# Reading a Nanobody's Grip on ParE, Mutation by Mutation

The target is ParE, a plasmid stabilization protein from an unclassified Hyphomonas; the stretch used here may be one domain of it. ParE proteins are best known as the toxin halves of bacterial toxin–antitoxin pairs.

Target sequence: MILRLTPAAEHDLRRIFNEGVRLFGEAQARRYVEQIGKALRFVGDFPEAVRLREEFYRPVRVHRAGAHVIIFDIVGDEVIVIRIRHGHEDWSTD

The binder is a nanobody, a single antibody domain that reaches its target mainly through three loops, CDR1 to CDR3. Its residues are numbered straight along the chain, not by an antibody scheme.

Starting design: QVQLVETGGGLVQAGGSLRLSCAASGRTISNYAMAWFRQAPGTEREFVALINWDGDTYYADSVKGRFVISRDNDKNMAYLQMNSLKSEDTAIYYCGAVGRRRLGGGRSYGRFDYWGQGTQVTVSS

Modelled complex:
């Protein structure tokens, strides 16, 4: 699949890095973003491993990556990463 | 065409261990990613673990640190070592094989082309 991030998801990733640098220093922030990067490779290569969640406003796929979740969908031959949000165990309310 | 048969399921006490095996036939698995999924009654099938054709591994958060996926391409086998089992691990476990497919633009992706019939794992408290 072709993996694409929306502008919002790209901004989310930049915010995660910048906040990580402020809170934990650059080295930890880089390691954490690399962890998210591995999760992005996984959902890009194996998007069908992550089940479709139909309980939201629209159907999406949700994959946890550390303290965040990757929210994405499969559209044609592309994997579209919609958002990378801070994880919240109560996903049914989003 | 690839056929997959899971073995190694059974009844085990909480805290115990089991090793699941997935025997593949028809083709060598060397160009396939191998994966385990599970399904409890009344739920949808969920991802457990995947080992890529280059050896990289991925785990669901619920099993990370407790389960280990592995493969033996010479024996055409994939394995799931399950340690520190909990009652919530009770499910039918399925082996899947993921072949590469090419899309427009020259990229490839994994698609789950083959599934086994499943093996029951029951964890008693």
């Amino acid at each position: 699949m072709i993996l694409r991030l929306t502008p919002a998801a790209e901004h989310d990733l930049r915010r995660i890095f910048n906040e990580g640098v402020r809170l934990f220093g650059e080295a930890q922030a880089r390691r954490y973003v690399e962890q998210i990067g591995k999760a992005l490779r996984f959902v890009g290569d194996f998007p069908e491993a992550v089940r479709l969640r139909e309980e939201f406003y629209r159907p999406v796929r949700v994959h946890r990556a550390g303290a965040h979740v990757i929210i994405f969908d499969i559209v044609g031959d592309e994997v579209i990463v919609i958002r990378i949000r801070h994880g919240h165990e109560d996903w049914s309310t989003d | 065409q690839v056929q997959l048969v899971e073995t190694g399921g059974g009844l085990v006490q909480a805290g115990g261990s089991l090793r699941l095996s997935c025997a593949a036939s028809g083709r060598t698995i060397s160009n396939y990613a191998m994966a385990w999924f599970r399904q409890a009654p009344g739920t949808e099938r969920e991802f457990v673990a995947l080992i890529n054709w280059d050896g990289d591994t991925y785990y669901a958060d619920s099993v990370k640190g407790r389960f280990v996926i592995s493969r033996d391409n010479d024996k055409n086998m994939a394995y799931l070592q399950m340690n520190s089992l909990k009652s919530e691990d009770t499910a039918i476990y399925y082996c899947g094989a993921v072949g590469r497919r090419r899309l427009g633009g020259g990229r490839s992706y994994g698609r789950f082309d083959y599934w086994g019939q499943g093996t029951q794992v029951t964890v008693s408290s």

Everything below is computed, not measured: the complexes are predicted structures, and each verdict on binding comes from how convincing the predicted interface looks.

In the starting model, the nanobody sits on a helical part of the target where greasy residues, F42 and F46, lie among charged ones: K38, R41, D45 and E48. The binder's A33, L50, N52, W53 and V98 all pack on target F46. Its F47 covers target F42 and A49, while F37 and F112 also rest on A49. Toward one edge, binder Y58 lies against target K38 and F42, the backbone of T57 hydrogen-bonds to K38, and D61 forms a salt bridge with target R64. In CDR3, the backbone of G110 pairs with that of target D45, L103 packs on target D77, and R107 on target I2.

Each round asks one question of the best design so far, called the parent.

## Y58Q

Can glutamine replace the tyrosine at position 58, in CDR2? The parent's Y58 packs on target K38 and F42.

The mutation is predicted to weaken binding, so the parent stays as it is. The model of the variant doesn't settle into a trustworthy arrangement, so there are no new contacts to read. One plausible factor is the loss of the aromatic ring beside F42.

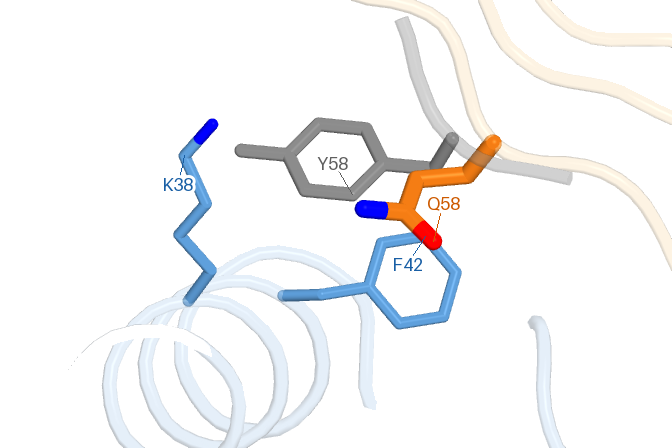
Close-up of Y58Q, with the old side chain in gray, the new one in orange and target residues K38 and F42 in blue. Only one of the repeated predictions is pictured each time, with dashes for its possible hydrogen bonds; the text goes by what most predictions agree on, which may be fewer bonds.

## Y58Q with Y109T

What if the same glutamine comes with a second mutation, Y109T in CDR3? In the parent, Y58 packs on target K38 and F42, while Y109 only brushes target M1 and D45.

The calculation disfavors the pair, and the parent is kept. Neither new side chain has a reliably placed position. Threonine is smaller than tyrosine and offers no ring, but the two effects can't be separated here.

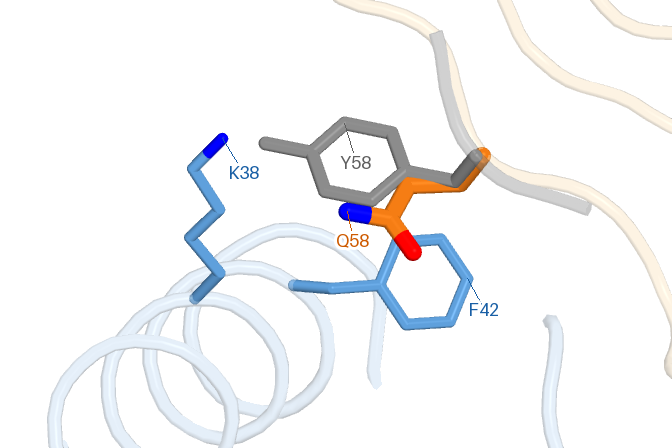
Close-up of the Y58Q change in the double mutant, with target residues K38 and F42.

## Y109R

Does a positive charge help at position 109? The parent's Y109 makes slight contact with target M1 and D45, and acidic E48 is in the neighborhood.

Predicted binding hardly moves, and the parent carries on unchanged. R109 grazes target M1 and E48. Opposite charges should attract, but so light a contact probably adds little.

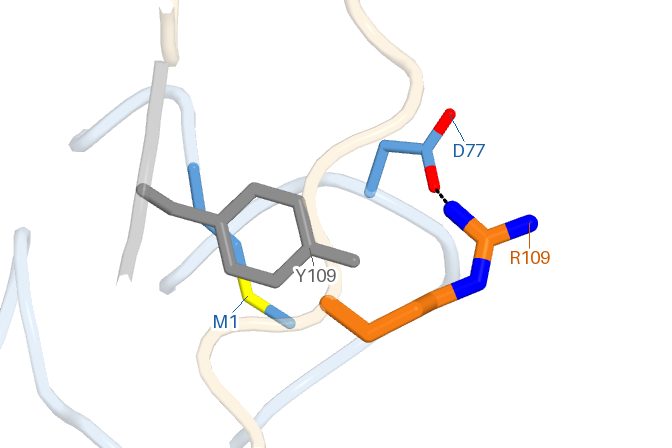
Close-up of Y109R, the old binder laid onto the new pose, with target residues M1 and D77.

## Y58F

How much does the hydroxyl of Y58 matter? Phenylalanine keeps the ring that packs on target K38 and F42 and removes only the polar tip.

Y58F is predicted to weaken binding, and the parent remains in place. The modelled complex is too uncertain to show where F58 goes. Since the ring is still there, the missing polar group is a reasonable suspect.

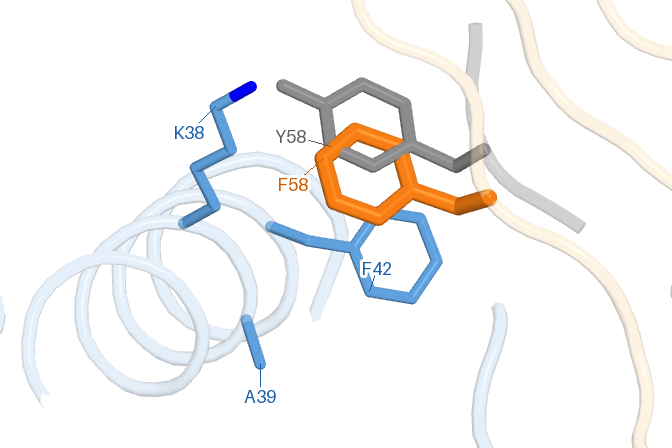
Close-up of Y58F, with target residues K38, A39 and F42.

## N52Y

What happens when a small polar residue in CDR2 becomes a large aromatic one? The parent's N52 packs on target F46 alone.

The calculation favors N52Y, which is carried forward in the new parent. Y52 packs on target R41, D45 and F46 and hydrogen-bonds to D45. The whole pose shifts: binder D56 gains salt bridges with target K38 and R41, and Y58 reaches A39, while A33 loses F46 and F47 loses A49. Tyrosine's larger surface, with a polar group at its end, likely suits this mix of greasy and charged residues.

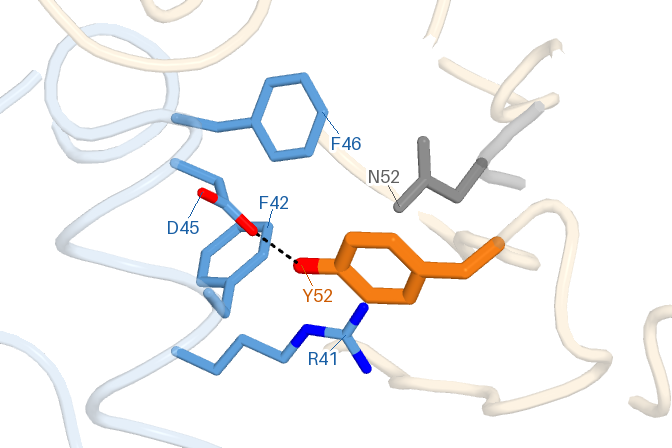
Close-up of N52Y, with target residues R41, F42, D45 and F46.

## Y58L

Can a greasy side chain without a ring serve at position 58? In the new parent, Y58 packs on target K38, A39, F42 and H63 and hydrogen-bonds to H63.

Y58L is strongly disfavored, and the parent holds. No dependable placement emerges for L58. Leucine has neither the ring nor a polar group to replace the bond to H63, which may explain the size of the drop.

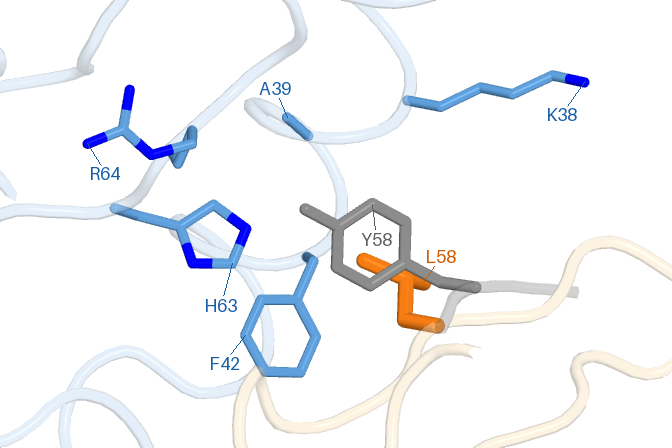
Close-up of Y58L, with target residues K38, A39, F42, H63 and R64.

## Y109F

Is the hydroxyl at position 109 worth keeping? Y109 now packs on target M1, P47, I74 and D77, and its side chain hydrogen-bonds to the backbone of G76.

Removing it makes no real difference to predicted binding, so Y109 stays. F109 lightly touches target M1, D45 and P47. The lost contacts look expendable, perhaps because the main hold lies elsewhere.

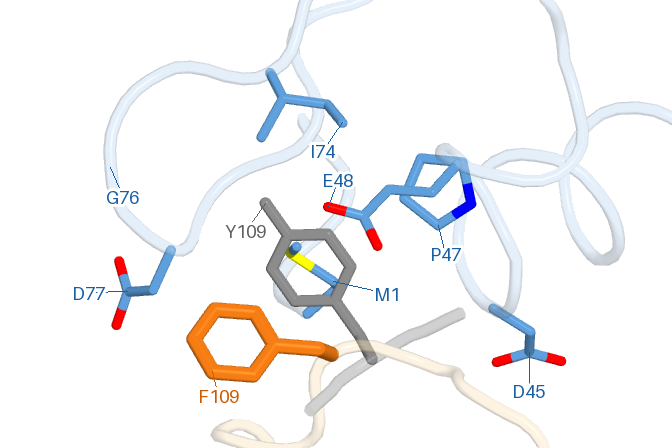
Close-up of Y109F, with target residues M1, D45, P47, E48, I74, G76 and D77.

## F112S

Does the aromatic residue near the end of CDR3 earn its place? The parent's F112 packs on target F46.

With serine there, binding is predicted to weaken, and F112 is retained. S112 has no lasting contact with the target, and the backbone pairing between binder G110 and target D45 disappears too. Serine is probably too small and polar to replace a ring against F46.

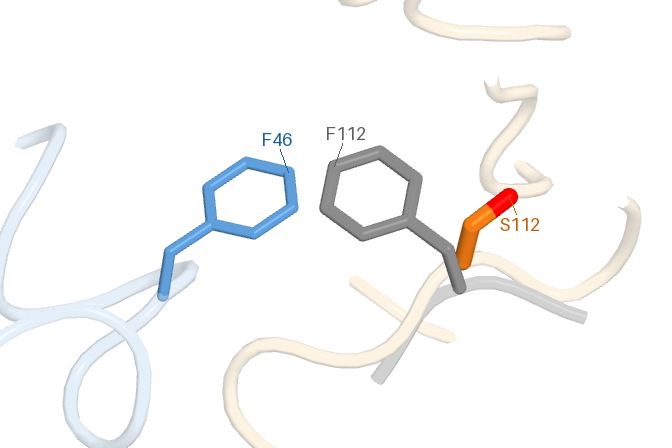
Close-up of F112S, with target residue F46.

## D56Q with T57I

Can CDR2 do without its negative charge at position 56? The parent's D56 forms salt bridges with target K38 and R41; T57 just touches K38.

This pair is predicted to weaken binding, leaving the parent as before. Q56 still packs on K38 and hydrogen-bonds to R41, but I57 finds no steady partner. Binder F47 regains A49, and Y58 trades its contacts with H63 for a bond to the backbone of K38. Losing a charge that faces two positive residues is a likely cost, though T57I may share the blame.

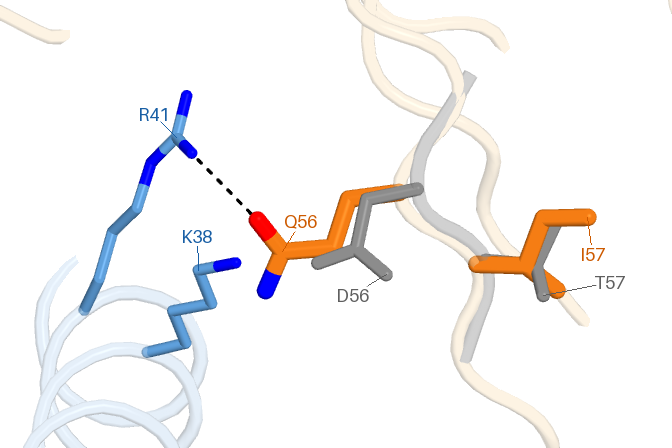
Close-up of D56Q and T57I, the old binder laid onto the new pose, with target residues K38 and R41.

## T57Q with S108H

Do two residues at the margins matter? T57 lightly touches target K38, and S108, in CDR3, has no steady contact.

The pair is predicted to strengthen binding, and both mutations join N52Y in the parent. Yet Q57 holds nothing consistently, and H108 only skims target M1. Elsewhere, binder F47 regains A49, Y52 adds F42, and Y58 bonds to the backbone of K38 instead of H63; F37 loses A49, and R111 loses a salt bridge with E48. These mixed changes don't explain the gain, nor show which mutation matters.

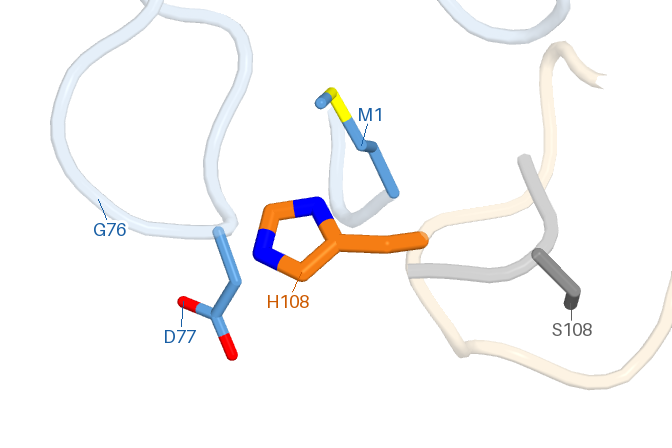
Close-up of S108H, the old binder laid onto the new pose, with target residues M1, G76 and D77.

## Y58Q on the updated parent

Does glutamine at 58 fare the same now that its surroundings have changed? Here Y58 packs on target A39 and F42, and its side chain hydrogen-bonds to the backbone of K38.

This time the calculation favors Y58Q, and it is carried forward. Q58 keeps A39 and F42 and hydrogen-bonds to H63. Binder D61 regains its packing and salt bridge with R64, and F37 returns to A49, though Y52 loses F42. Perhaps, with Y52 supplying a ring nearby, a polar side chain that still packs is enough at 58.

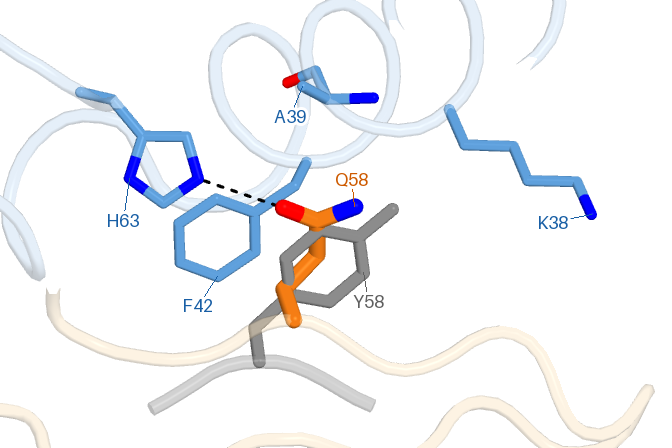
Close-up of Y58Q on the updated parent, with target residues K38, A39, F42 and H63.

## L103S

Can CDR3 give up a greasy side chain at 103? The parent's L103 packs on target F46.

L103S is predicted to weaken binding, so leucine stays. S103 makes no stable contact, and binder Y109 loses its hydrogen bond to D77. A small polar residue likely leaves F46 less well covered.

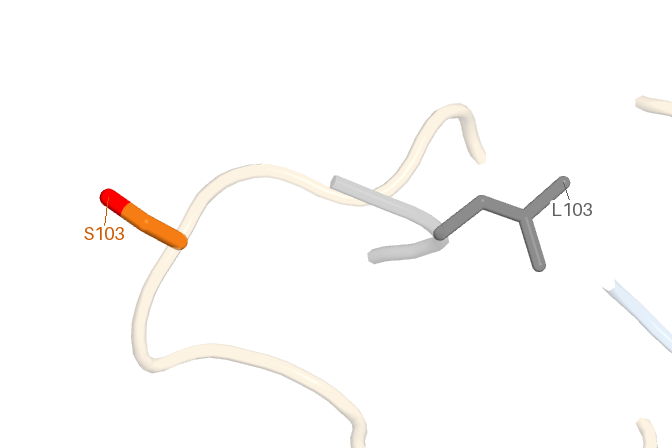
Close-up of L103S, the old binder laid onto the new pose, with no target residue close enough to be drawn.

## L50R

What does a long, charged side chain do at position 50? The parent's L50 packs on target F42 and F46.

The calculation disfavors L50R by a wide margin, and the parent is untouched. The predicted complex loses its definition, so R50 can't be assigned contacts. Putting a positive charge against two greasy rings is a likely reason.

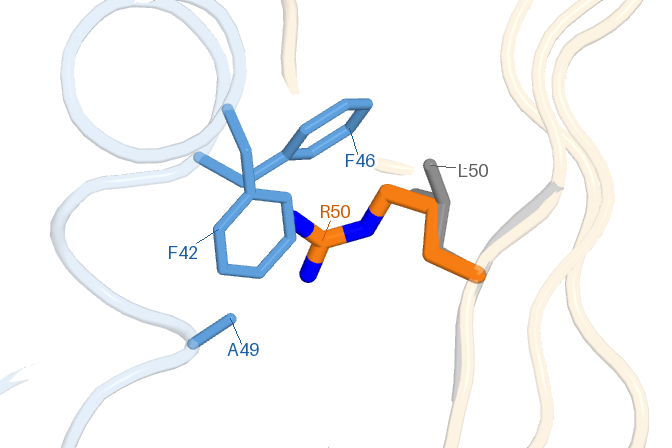
Close-up of L50R, the variant laid onto the earlier design's pose, with target residues F42, F46 and A49.

## Y52N with D56N

What if position 52 returns to asparagine while D56 loses its charge? Y52 packs on target R41, D45 and F46 and hydrogen-bonds to D45; D56 packs on K38 and forms salt bridges with K38 and R41.

Predicted binding falls sharply, and the parent keeps both residues. Neither asparagine can be placed with confidence. The double mutant gives up both a ring and a charge, a plausible joint cause that can't be divided between them.

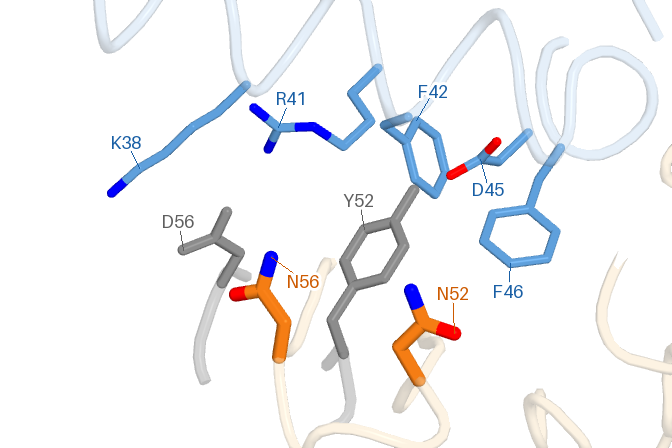
Close-up of Y52N and D56N, with target residues K38, R41, F42, D45 and F46.

## Y109F on the updated parent

Has the hydroxyl at 109 become more important? Y109 now packs on target M1 and hydrogen-bonds to D77.

Once more, predicted binding is essentially level, and tyrosine remains. F109 barely meets target D45. As before, this contact seems to carry little weight.

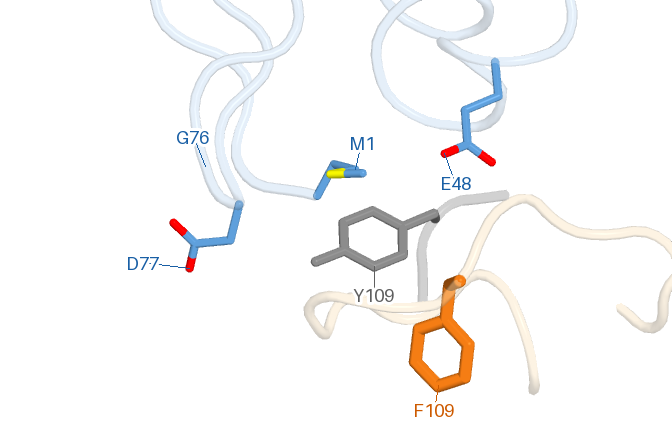
Close-up of Y109F on the updated parent, with target residues M1, E48, G76 and D77.

## Y52D with R111K

Could a short acidic residue replace Y52, with lysine at 111? Y52 has the contacts just described with R41, D45 and F46, while R111 merely grazes target E48.

The pair is heavily disfavored, and the parent stands. Neither new residue has a reliable position. D52 lacks a ring for F46 and brings a negative charge toward D45, a likely problem; R111K keeps its positive charge, but its share is unknown.

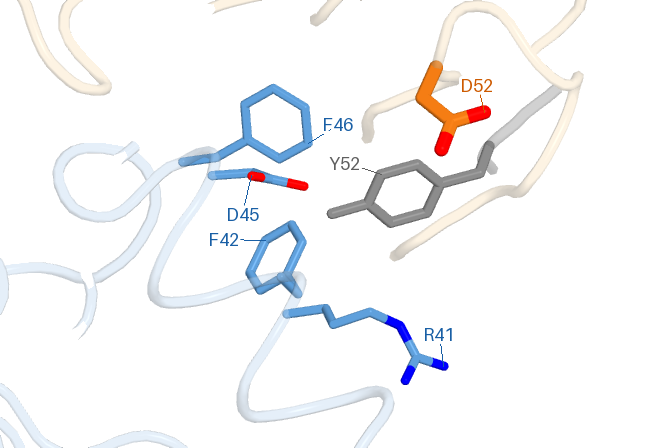
Close-up of Y52D, with target residues R41, F42, D45 and F46.

## R111P

Is R111 replaceable by proline? The parent's arginine has only a glancing contact with target E48.

R111P is predicted to weaken binding, and the parent is kept. P111 makes no steady contact. So slight a loss hardly explains the result; proline's stiffness, between G110 and F112, may contribute.

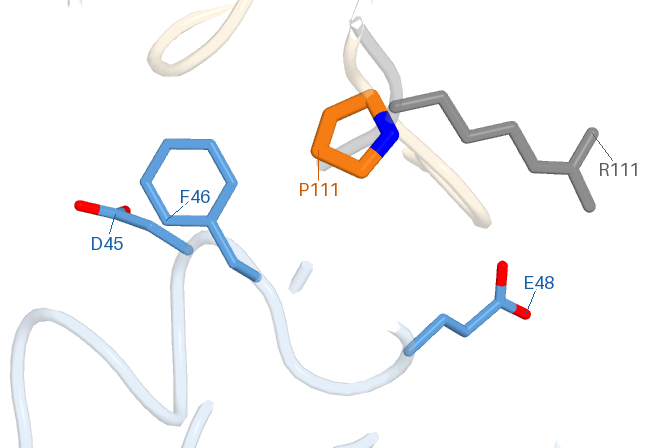
Close-up of R111P, with target residues D45, F46 and E48.

## The best design

The best design carries N52Y, T57Q, Y58Q and S108H, and its predicted binding is far stronger than the starting design's.

Final design: QVQLVETGGGLVQAGGSLRLSCAASGRTISNYAMAWFRQAPGTEREFVALIYWDGDQQYADSVKGRFVISRDNDKNMAYLQMNSLKSEDTAIYYCGAVGRRRLGGGRHYGRFDYWGQGTQVTVSS

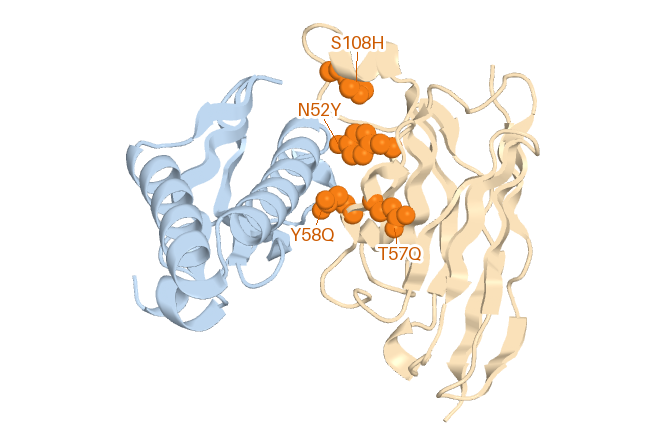
The whole final complex, with the target in pale blue, the binder in pale orange and the side chains that differ from the start as orange spheres.

## What this target wants from a binder

The predictions favor a greasy center with charged and polar contacts around it. Target F42 and F46 form that center. Binder position 50 wants a greasy side chain and does badly with arginine; 103 and 112 also favor greasy residues, leucine and phenylalanine, over serine.

Position 52 favors tyrosine, which covers F46 and bonds to D45. Asparagine is the weaker choice in a direct comparison; aspartate also looks poor, though it was tried only alongside another mutation. Position 56 probably wants a negative charge facing target K38 and R41, but both tests of its removal included a second change.

Position 58 depends on its surroundings. Tyrosine is preferred in the starting design and glutamine in the later one, while phenylalanine and leucine, each tried once, both lose. A side chain that can pack and also make a polar contact seems the safest choice.

At the margins, 109 tolerates phenylalanine and, in the starting design, arginine. Proline at 111 is best avoided. T57Q with S108H helps as a pair, for reasons the contacts leave open. In the final model, binder D61 and R107 also form salt bridges with target R64 and D77; neither was varied, so their importance is untested.